The target is arsenate reductase.

Target sequence: MSKDDKTAGKTSGDPSAQGTLFHNPRCSKSRGALELLTERGVRPEIVRYLDQPPKPAELREILRLLGLPARSLLRTGEAEYRDLKLDDPSLDDDALIEAMSRHPRLIERPIFVRGDRAVIGRPPERVLELLTPKG

Starting minibinder sequence: GDEEEEEEELEREIERLLRRLRRLLARARDEELRRQLRWLIRGLEEWLENEEYREAFNRSDIRDIKEDIAELAEKIANQ

Computed backbone of the complex, before any changes:
Amino acid sequence: MSKDDKTAGKTSGDPSAQGTLFHNPRCSKSRGALELLTERGVRPEIVRYLDQPPKPAELREILRLLGLPARSLLRTGEAEYRDLKLDDPSLDDDALIEAMSRHPRLIERPIFVRGDRAVIGRPPERVLELLTPKG
Amino acid sequence: GDEEEEEEELEREIERLLRRLRRLLARARDEELRRQLRWLIRGLEEWLENEEYREAFNRSDIRDIKEDIAELAEKIANQ
């Protein structure tokens, strides 16, 4: 009952104009990225990717928007990186993407996606790049 | 027991990290570095004050924080 009432209060505006932040609230850079966006009046959709891991197709699109190979998104300090032997250079992007979808702690954060652009917020100030037109 | 001792050790570690962060903040002049230090400090303070946050916190988060502190300490030393 309460869930259906919320759809009637939906704000007008383009949801893609606010963007999506793949967020870990225990990560200082992820918290910083959200604070910087909020200070600029931007309220992105928050994806708690550790609770709701991106599917492989979603990760593939994120990597396309980042302009990065899958290996660049891996957190190499996580136990899963060692346990799954992800340092093997013969592993292709599809294998690494599957690993990140199944083991989301492997995914570097934060990731800010807005329209057809994406950045990794390291440092957090990089998220502000997406608030201005492409240069 | 062992669980209680582990939580006490984690709490002491977080308090040590907070003291180090506050000392770094006192030395930092670059506003960007100061902002990053404050983000870390707030995260650890929230851990100490919020039992539900404590239960969600894990060793990987501590490792990430230590890495962030080391990076910031190096930048402050070179400011």

All structures and binding outcomes described here are computational predictions, and none has been measured.

The first design changes the binder's glutamine 36 to histidine, in helix 2, and ranks better than the start. The starting binder cannot be placed reliably on the target, so there are no earlier contacts to compare. His36 hydrogen bonds to the target's Glu125 and rests against it, suggesting that a compact ring able to donate a hydrogen bond helps anchor the helix. This becomes the working design.

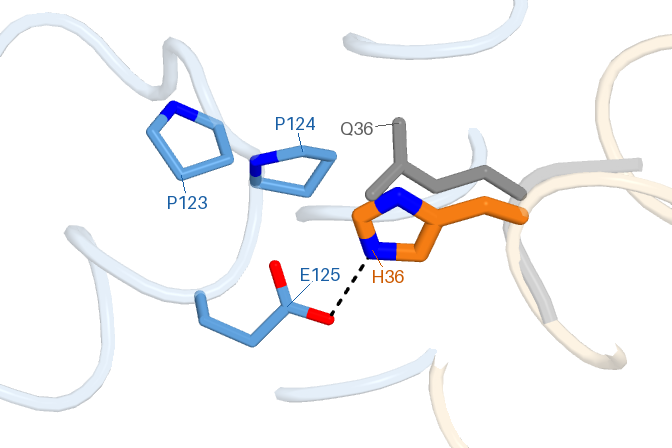
Glutamine 36 to histidine, with the old side chain in gray, the new one in orange, and the target's Pro123, Pro124 and Glu125 in blue. The close-ups each come from a single predicted structure, whose polar contacts are dashed; a bond that most other predictions lack is treated as absent in the text.

One turn earlier in the same helix, substituting glutamate 32 to histidine is predicted to destabilize the complex. Glu32 lies against the target's Glu125 despite their shared negative charge, and His32 replaces that apparent repulsion with a hydrogen bond. However, contacts also shift elsewhere: the binder's Asp64 gains a salt bridge to target Arg109, while its Asp61 loses one to target Arg75. The rearrangement may outweigh the local benefit, and Glu32 stays.

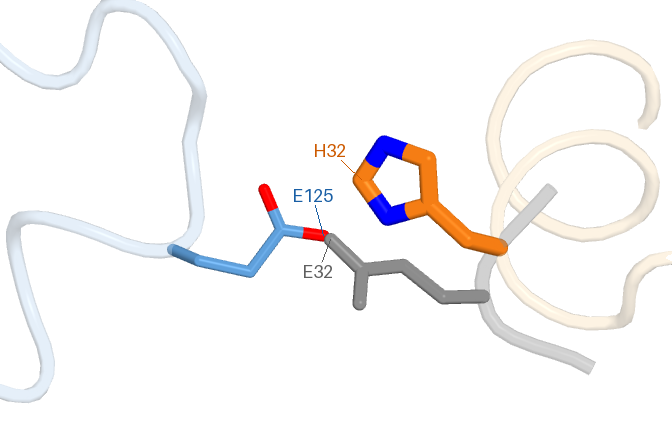
Glutamate 32 to histidine, beside the target's Glu125.

Changing leucine 40 to tyrosine, also in helix 2, gives a design that ranks far worse. Leu40 only grazes the target's Ser28, yet with tyrosine there the binder has no dependable docked position. A lightly contacting residue does not necessarily have room to grow, and the larger ring may not fit. Leucine is kept.

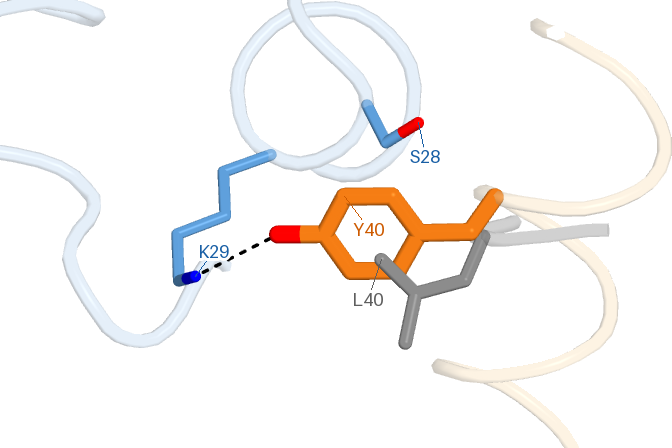
Leucine 40 to tyrosine, with the target's Ser28 and Lys29.

In helix 3, tyrosine 53 to phenylalanine is predicted to stabilize the complex greatly. Both rings lie against the target's Arg26, so the hydroxyl is unnecessary for that contact. Elsewhere, binder Arg63 gains packing and a hydrogen bond with the backbone of target Gly77, and binder Asp64 gains a salt bridge to target Arg109. The binder's Asn58, Ser60 and Asp61 give up interactions with the target's Glu78, Gly77 and Arg75, respectively. Removing the hydroxyl may let the binder settle more favorably, and Phe53 joins His36 in the working design.

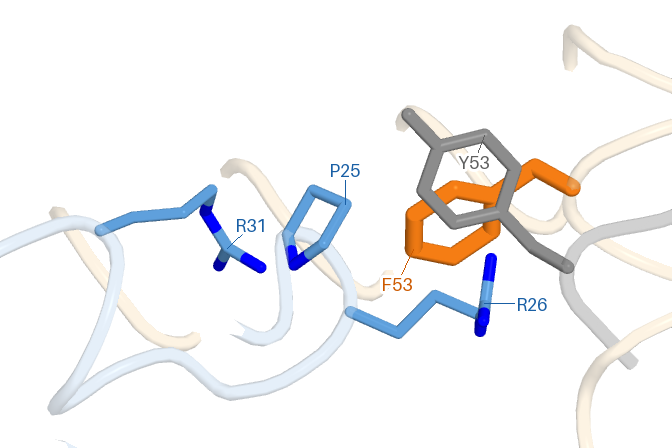
Tyrosine 53 to phenylalanine, near the target's Pro25, Arg26 and Arg31.

Substituting arginine 63 to glutamine, in helix 4, leaves the ranking about the same. Arg63 touches the target's Gly77 and hydrogen bonds to its backbone, whereas Gln63 makes no lasting contact with the target. Those interactions therefore seem to contribute little, even though they appeared alongside a large improvement. The substitution is not carried forward.

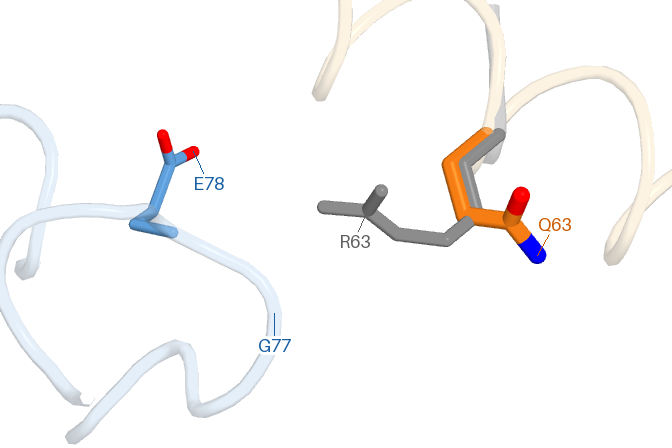
Arginine 63 to glutamine, with the target's Gly77 and Glu78.

At the same position, arginine 63 to methionine has essentially no effect on predicted stability. The contacts with target Gly77 disappear again, and methionine finds no consistent partner. Since a polar amide and a hydrophobic chain give similar results, the interface probably depends little on this side chain. The working design retains arginine.

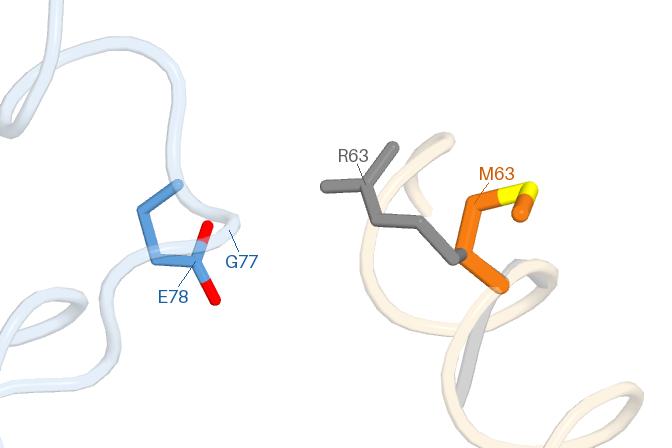
Arginine 63 to methionine, with the target's Gly77 and Glu78.

The next design changes the neighboring aspartate 64 to threonine and ranks far worse. Asp64 forms salt bridges with the target's Arg75 and Arg109, and the threonine variant yields no trustworthy model of the complex. A neutral, branched side chain cannot offer these arginines the same charge pairing, which is the likely cause. Adjacent positions on a helix can thus differ sharply in importance.

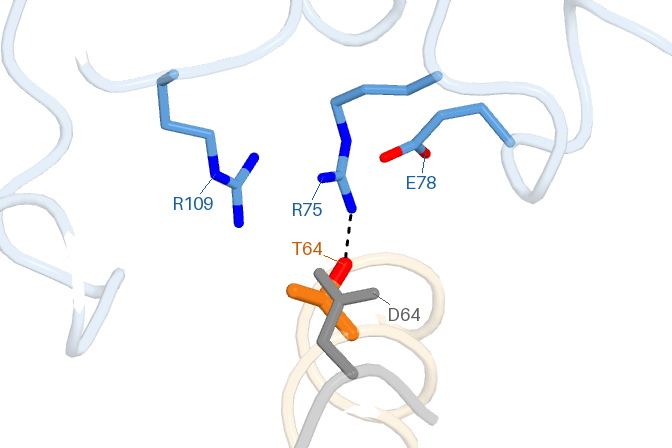
Aspartate 64 to threonine, with the target's Arg75, Glu78 and Arg109.

Back in helix 2, histidine 36 to tyrosine is predicted to destabilize the complex severely. His36 hydrogen bonds to the target's Glu125, but with Tyr36 the binder's placement becomes uncertain. Tyrosine can also donate a hydrogen bond, though its hydroxyl sits farther from the backbone. Together with the earlier glutamine, this suggests that the size and geometry of the donor matter here.

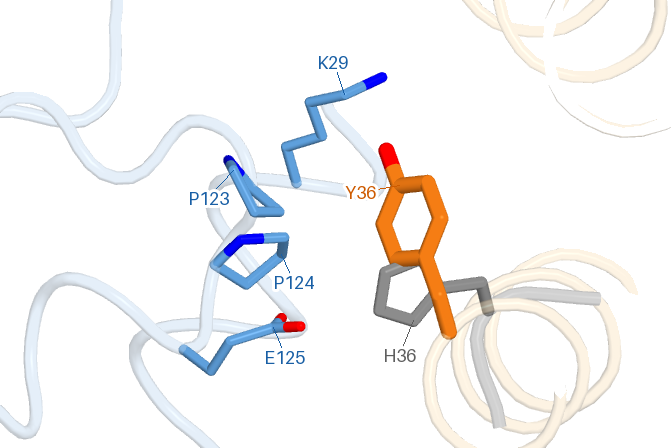
Histidine 36 to tyrosine, with the target's Lys29, Pro123, Pro124 and Glu125.

With aspartate 61 to threonine in helix 4, the design ranks far worse. In the working design, Asp61 forms a salt bridge with the target's Arg109, while Thr61 merely brushes the target's Arg26. A new contact between binder Phe53 and target Pro25 evidently does not compensate. As at position 64, negative charge appears to suit the arginine-bearing loops facing this helix.

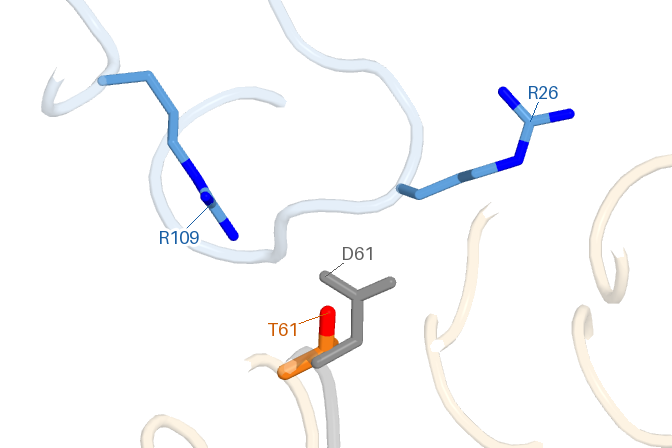
Aspartate 61 to threonine, near the target's Arg26 and Arg109.

Reversing a charge in helix 2, arginine 35 to glutamate is predicted to destabilize the complex strongly. The binder's Arg35 forms salt bridges with Glu35 and Glu39 on a target helix, and after the substitution no convincing bound arrangement emerges. Placing a carboxylate beside these acidic residues probably turns attraction into repulsion.

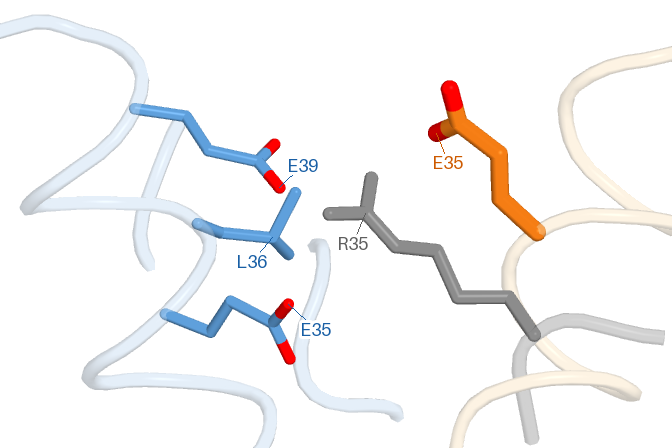
Binder arginine 35 to glutamate, with the target's Glu35, Leu36 and Glu39.

In the loop between helices 3 and 4, phenylalanine 57 to tyrosine ranks far worse. Phe57 makes only glancing contact with the target's Arg26, and Tyr57 lies more fully against it. Binder Arg63 loses its packing against target Gly77, but that loss was tolerated before, so the contacts do not explain the result. The working design keeps Phe57.

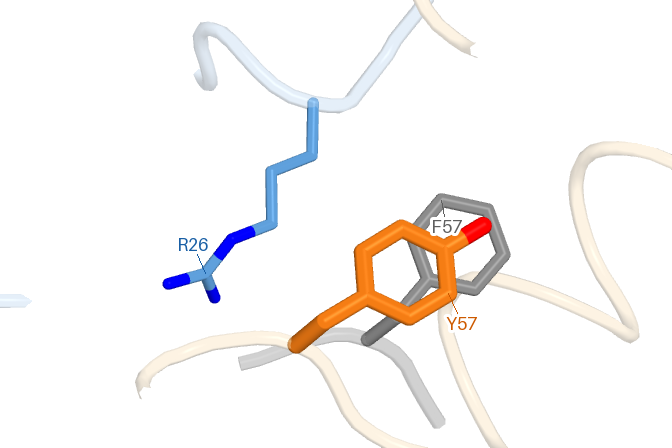
Phenylalanine 57 to tyrosine, beside the target's Arg26.

A design carrying arginine 35 to methionine ranks worse. The salt bridges to the target's Glu35 and Glu39 give way to a faint contact with its Leu36, and binder Arg63 again stops packing against target Gly77. Methionine preserves a long, flexible chain but has no charge. Removing the positive charge costs less than reversing it, as would be expected if this position works mainly through electrostatic attraction.

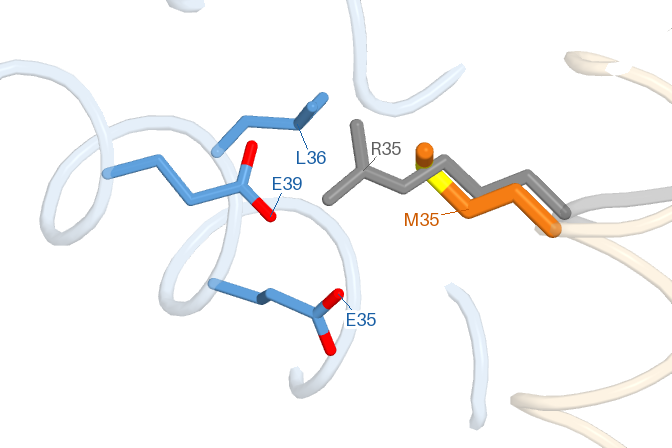
Binder arginine 35 to methionine, with the target's Glu35, Leu36 and Glu39.

For aspartate 64 to histidine, the prediction is a much less stable complex. Where Asp64 pairs with the target's Arg75 and Arg109, the histidine variant cannot be docked with any certainty. Histidine differs from threonine in shape but is also largely uncharged, which strengthens the inference that the carboxylate is what matters.

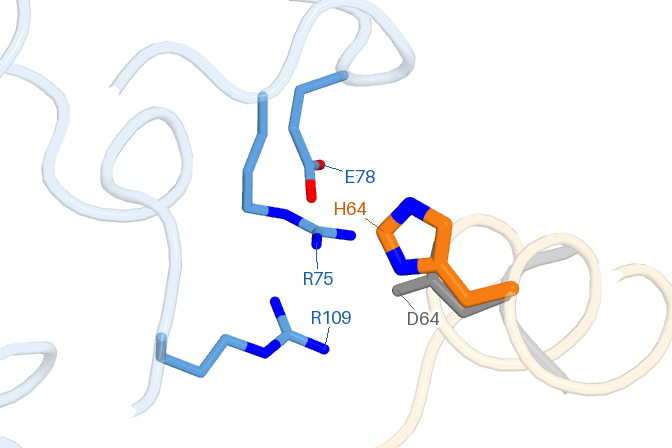
Aspartate 64 to histidine, overlaid on the earlier design's pose, with the target's Arg75, Glu78 and Arg109.

Leucine 40 to tyrosine, now in a binder that carries Phe53, ranks far worse than the working design. Both side chains sit against the target's Ser28, and tyrosine adds a hydrogen bond to its Lys29. Meanwhile, the backbone hydrogen bond of binder Trp39 moves from target Arg31 to Ser28, and the binder's Arg63 and Asp64 lose their packing with target Gly77 and salt bridge with target Arg109, respectively. The bulky ring may push the binder out of alignment, which would fit both designs containing it.

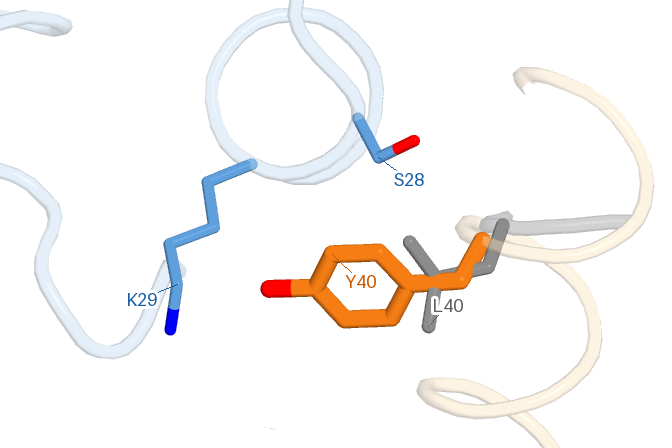
Leucine 40 to tyrosine in the Phe53 binder, with the target's Ser28 and Lys29.

The ranking hardly moves with arginine 63 to serine. Like glutamine and methionine, the small serine gives up the contacts with target Gly77 and forms no persistent replacement. This position seems tolerant of changes in both size and polarity, and the working design is unchanged.

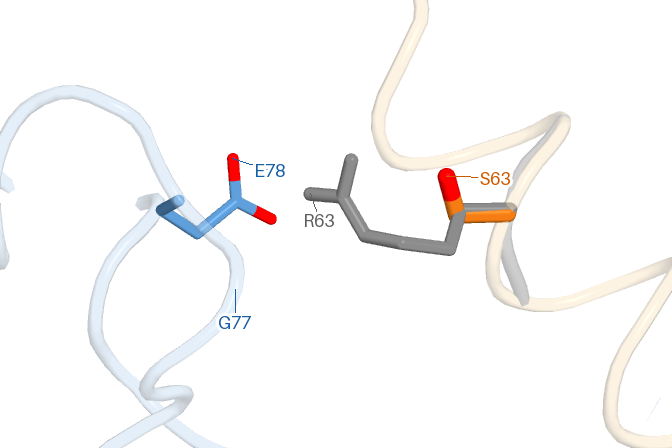
Arginine 63 to serine, with the target's Gly77 and Glu78.

In the loop before helix 4, asparagine 58 to aspartate is predicted to be roughly neutral. Asn58 lightly touches the target's Glu78 and Arg105, and Asp58 forms a salt bridge with that arginine, while binder Arg63 loses its packing against target Gly77. The new attraction may be offset by the cost of drawing charges out of water, or by the nearby Glu78. Asparagine remains.

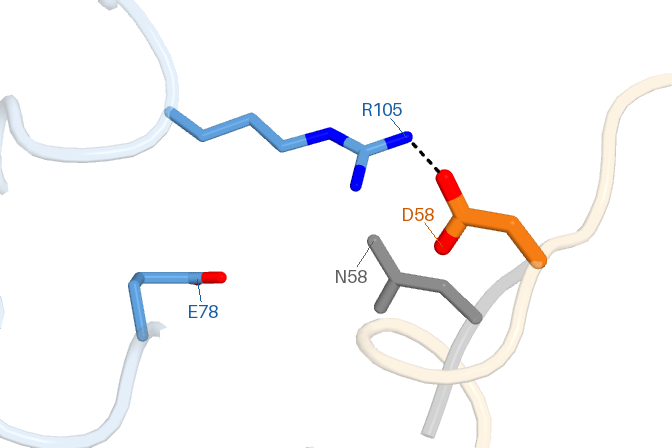
Asparagine 58 to aspartate, with the target's Glu78 and Arg105.

Substituting tryptophan 39 to phenylalanine in helix 2 is predicted to destabilize the complex greatly. Trp39 covers the target's Gly32, Glu35, Leu36 and Pro124, hydrogen bonds to that glutamate, and makes a backbone hydrogen bond with target Arg31. With phenylalanine, the binder has no well-defined placement. The smaller ring covers less surface and lacks the indole NH, and either loss could contribute.

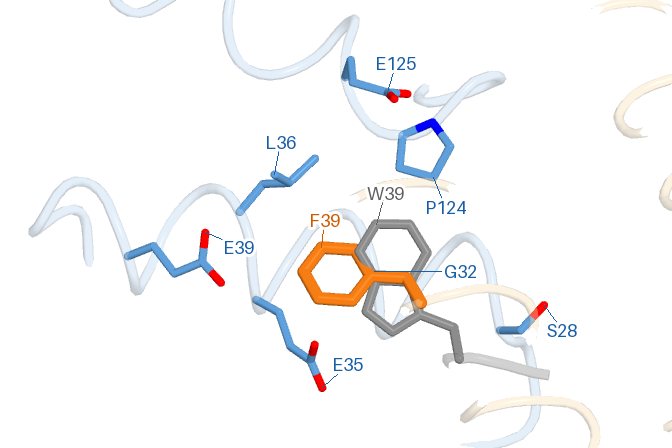
Tryptophan 39 to phenylalanine, with target residues including Gly32, Glu35, Leu36 and Pro124.

One turn farther along helix 2, glycine 43 to leucine ranks far better. Glycine, having no side chain, scarcely reaches the target's Arg31, whereas leucine nestles against its Arg26, Ser28 and Arg31. Binder Glu46 gains a salt bridge to that Arg31, and target Arg26 gains a backbone hydrogen bond with binder Ala56 and packing from binder Phe57. The binder's Trp39 loses its backbone hydrogen bond, and its Arg63 no longer lies against target Gly77. Leucine probably fills a gap beside the arginines' hydrocarbon segments, and it may also steady the helix. Leu43 enters the working design.

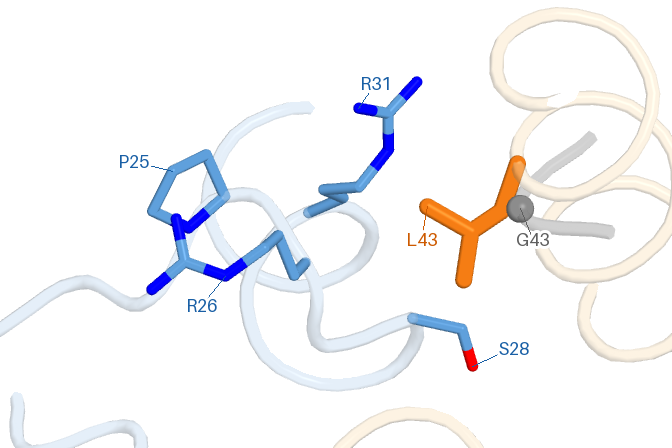
Glycine 43 to leucine, with the target's Pro25, Arg26, Ser28 and Arg31.

On this background, aspartate 64 to tyrosine is predicted to destabilize the complex sharply. Asp64 still bridges the target's Arg75 and Arg109, despite lying near its negatively charged Glu78, and the tyrosine variant has no reliable binding mode. Any relief from repulsion appears to be outweighed by the missing salt bridges, so aspartate is retained.

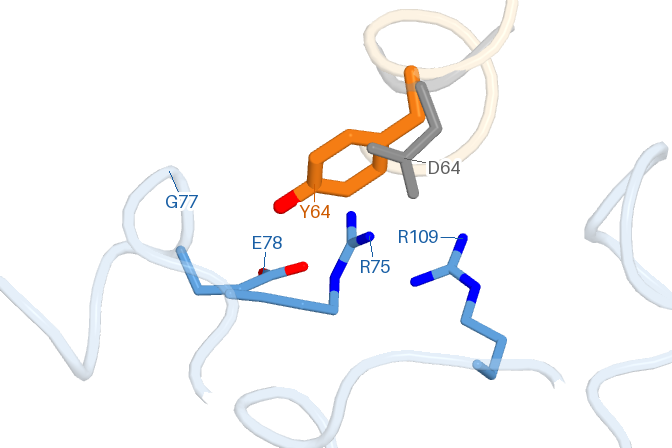
Aspartate 64 to tyrosine, overlaid on the earlier design's pose, with the target's Arg75, Gly77, Glu78 and Arg109.

The best design overall combines glutamine 36 to histidine, tyrosine 53 to phenylalanine and glycine 43 to leucine. It ranks far better than the start, and its interface is predicted with confidence.

Final sequence: GDEEEEEEELEREIERLLRRLRRLLARARDEELRRHLRWLIRLLEEWLENEEFREAFNRSDIRDIKEDIAELAEKIANQ

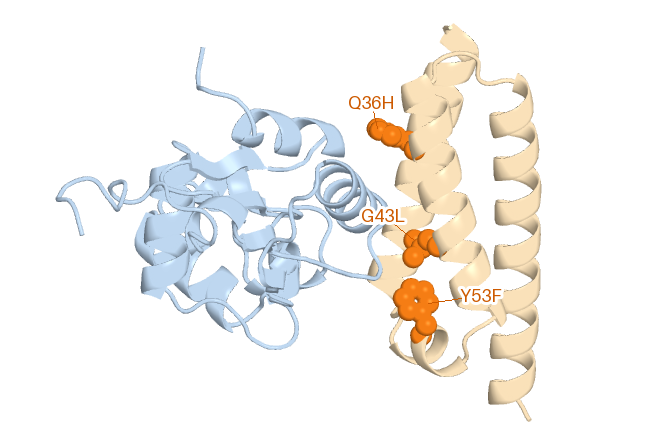
The final complex, with the target in pale blue, the binder in pale orange, and the side chains that differ from the start as orange spheres.

Against this target, the predictions favor closely fitted hydrophobic side chains flanked by complementary charges. On binder helix 2, that means tryptophan at 39 to cover the surface around target Gly32, leucine at 40 beside target Ser28, and leucine at 43 to reach target Arg26 and Arg31. Histidine is preferred at 36, where it hydrogen bonds to target Glu125. At binder positions 53 and 57, both against target Arg26, phenylalanine is strongly favored over tyrosine.

The favored charges are positive at binder position 35, facing the target's acidic helix around Glu39, and negative at 61 and 64. In the final model, Asp61 pairs with target Arg26, and Asp64 with target Arg75 and Arg109. The binder's Arg42, Glu46 and Asp68 also form salt bridges, with the target's Glu35, Arg31 and Lys29 respectively, although no substitution tests their importance. Position 63 tolerates varied side chains, and 58 accepts asparagine or aspartate.

The predictions argue against removing the charges at 35, 61 or 64, shrinking Trp39, or placing tyrosine at 36 or 40. They also discourage judging a substitution by one attractive contact: histidine at 32 and tyrosine at 40 can each gain a hydrogen bond, yet both rank worse as contacts shift elsewhere in the interface.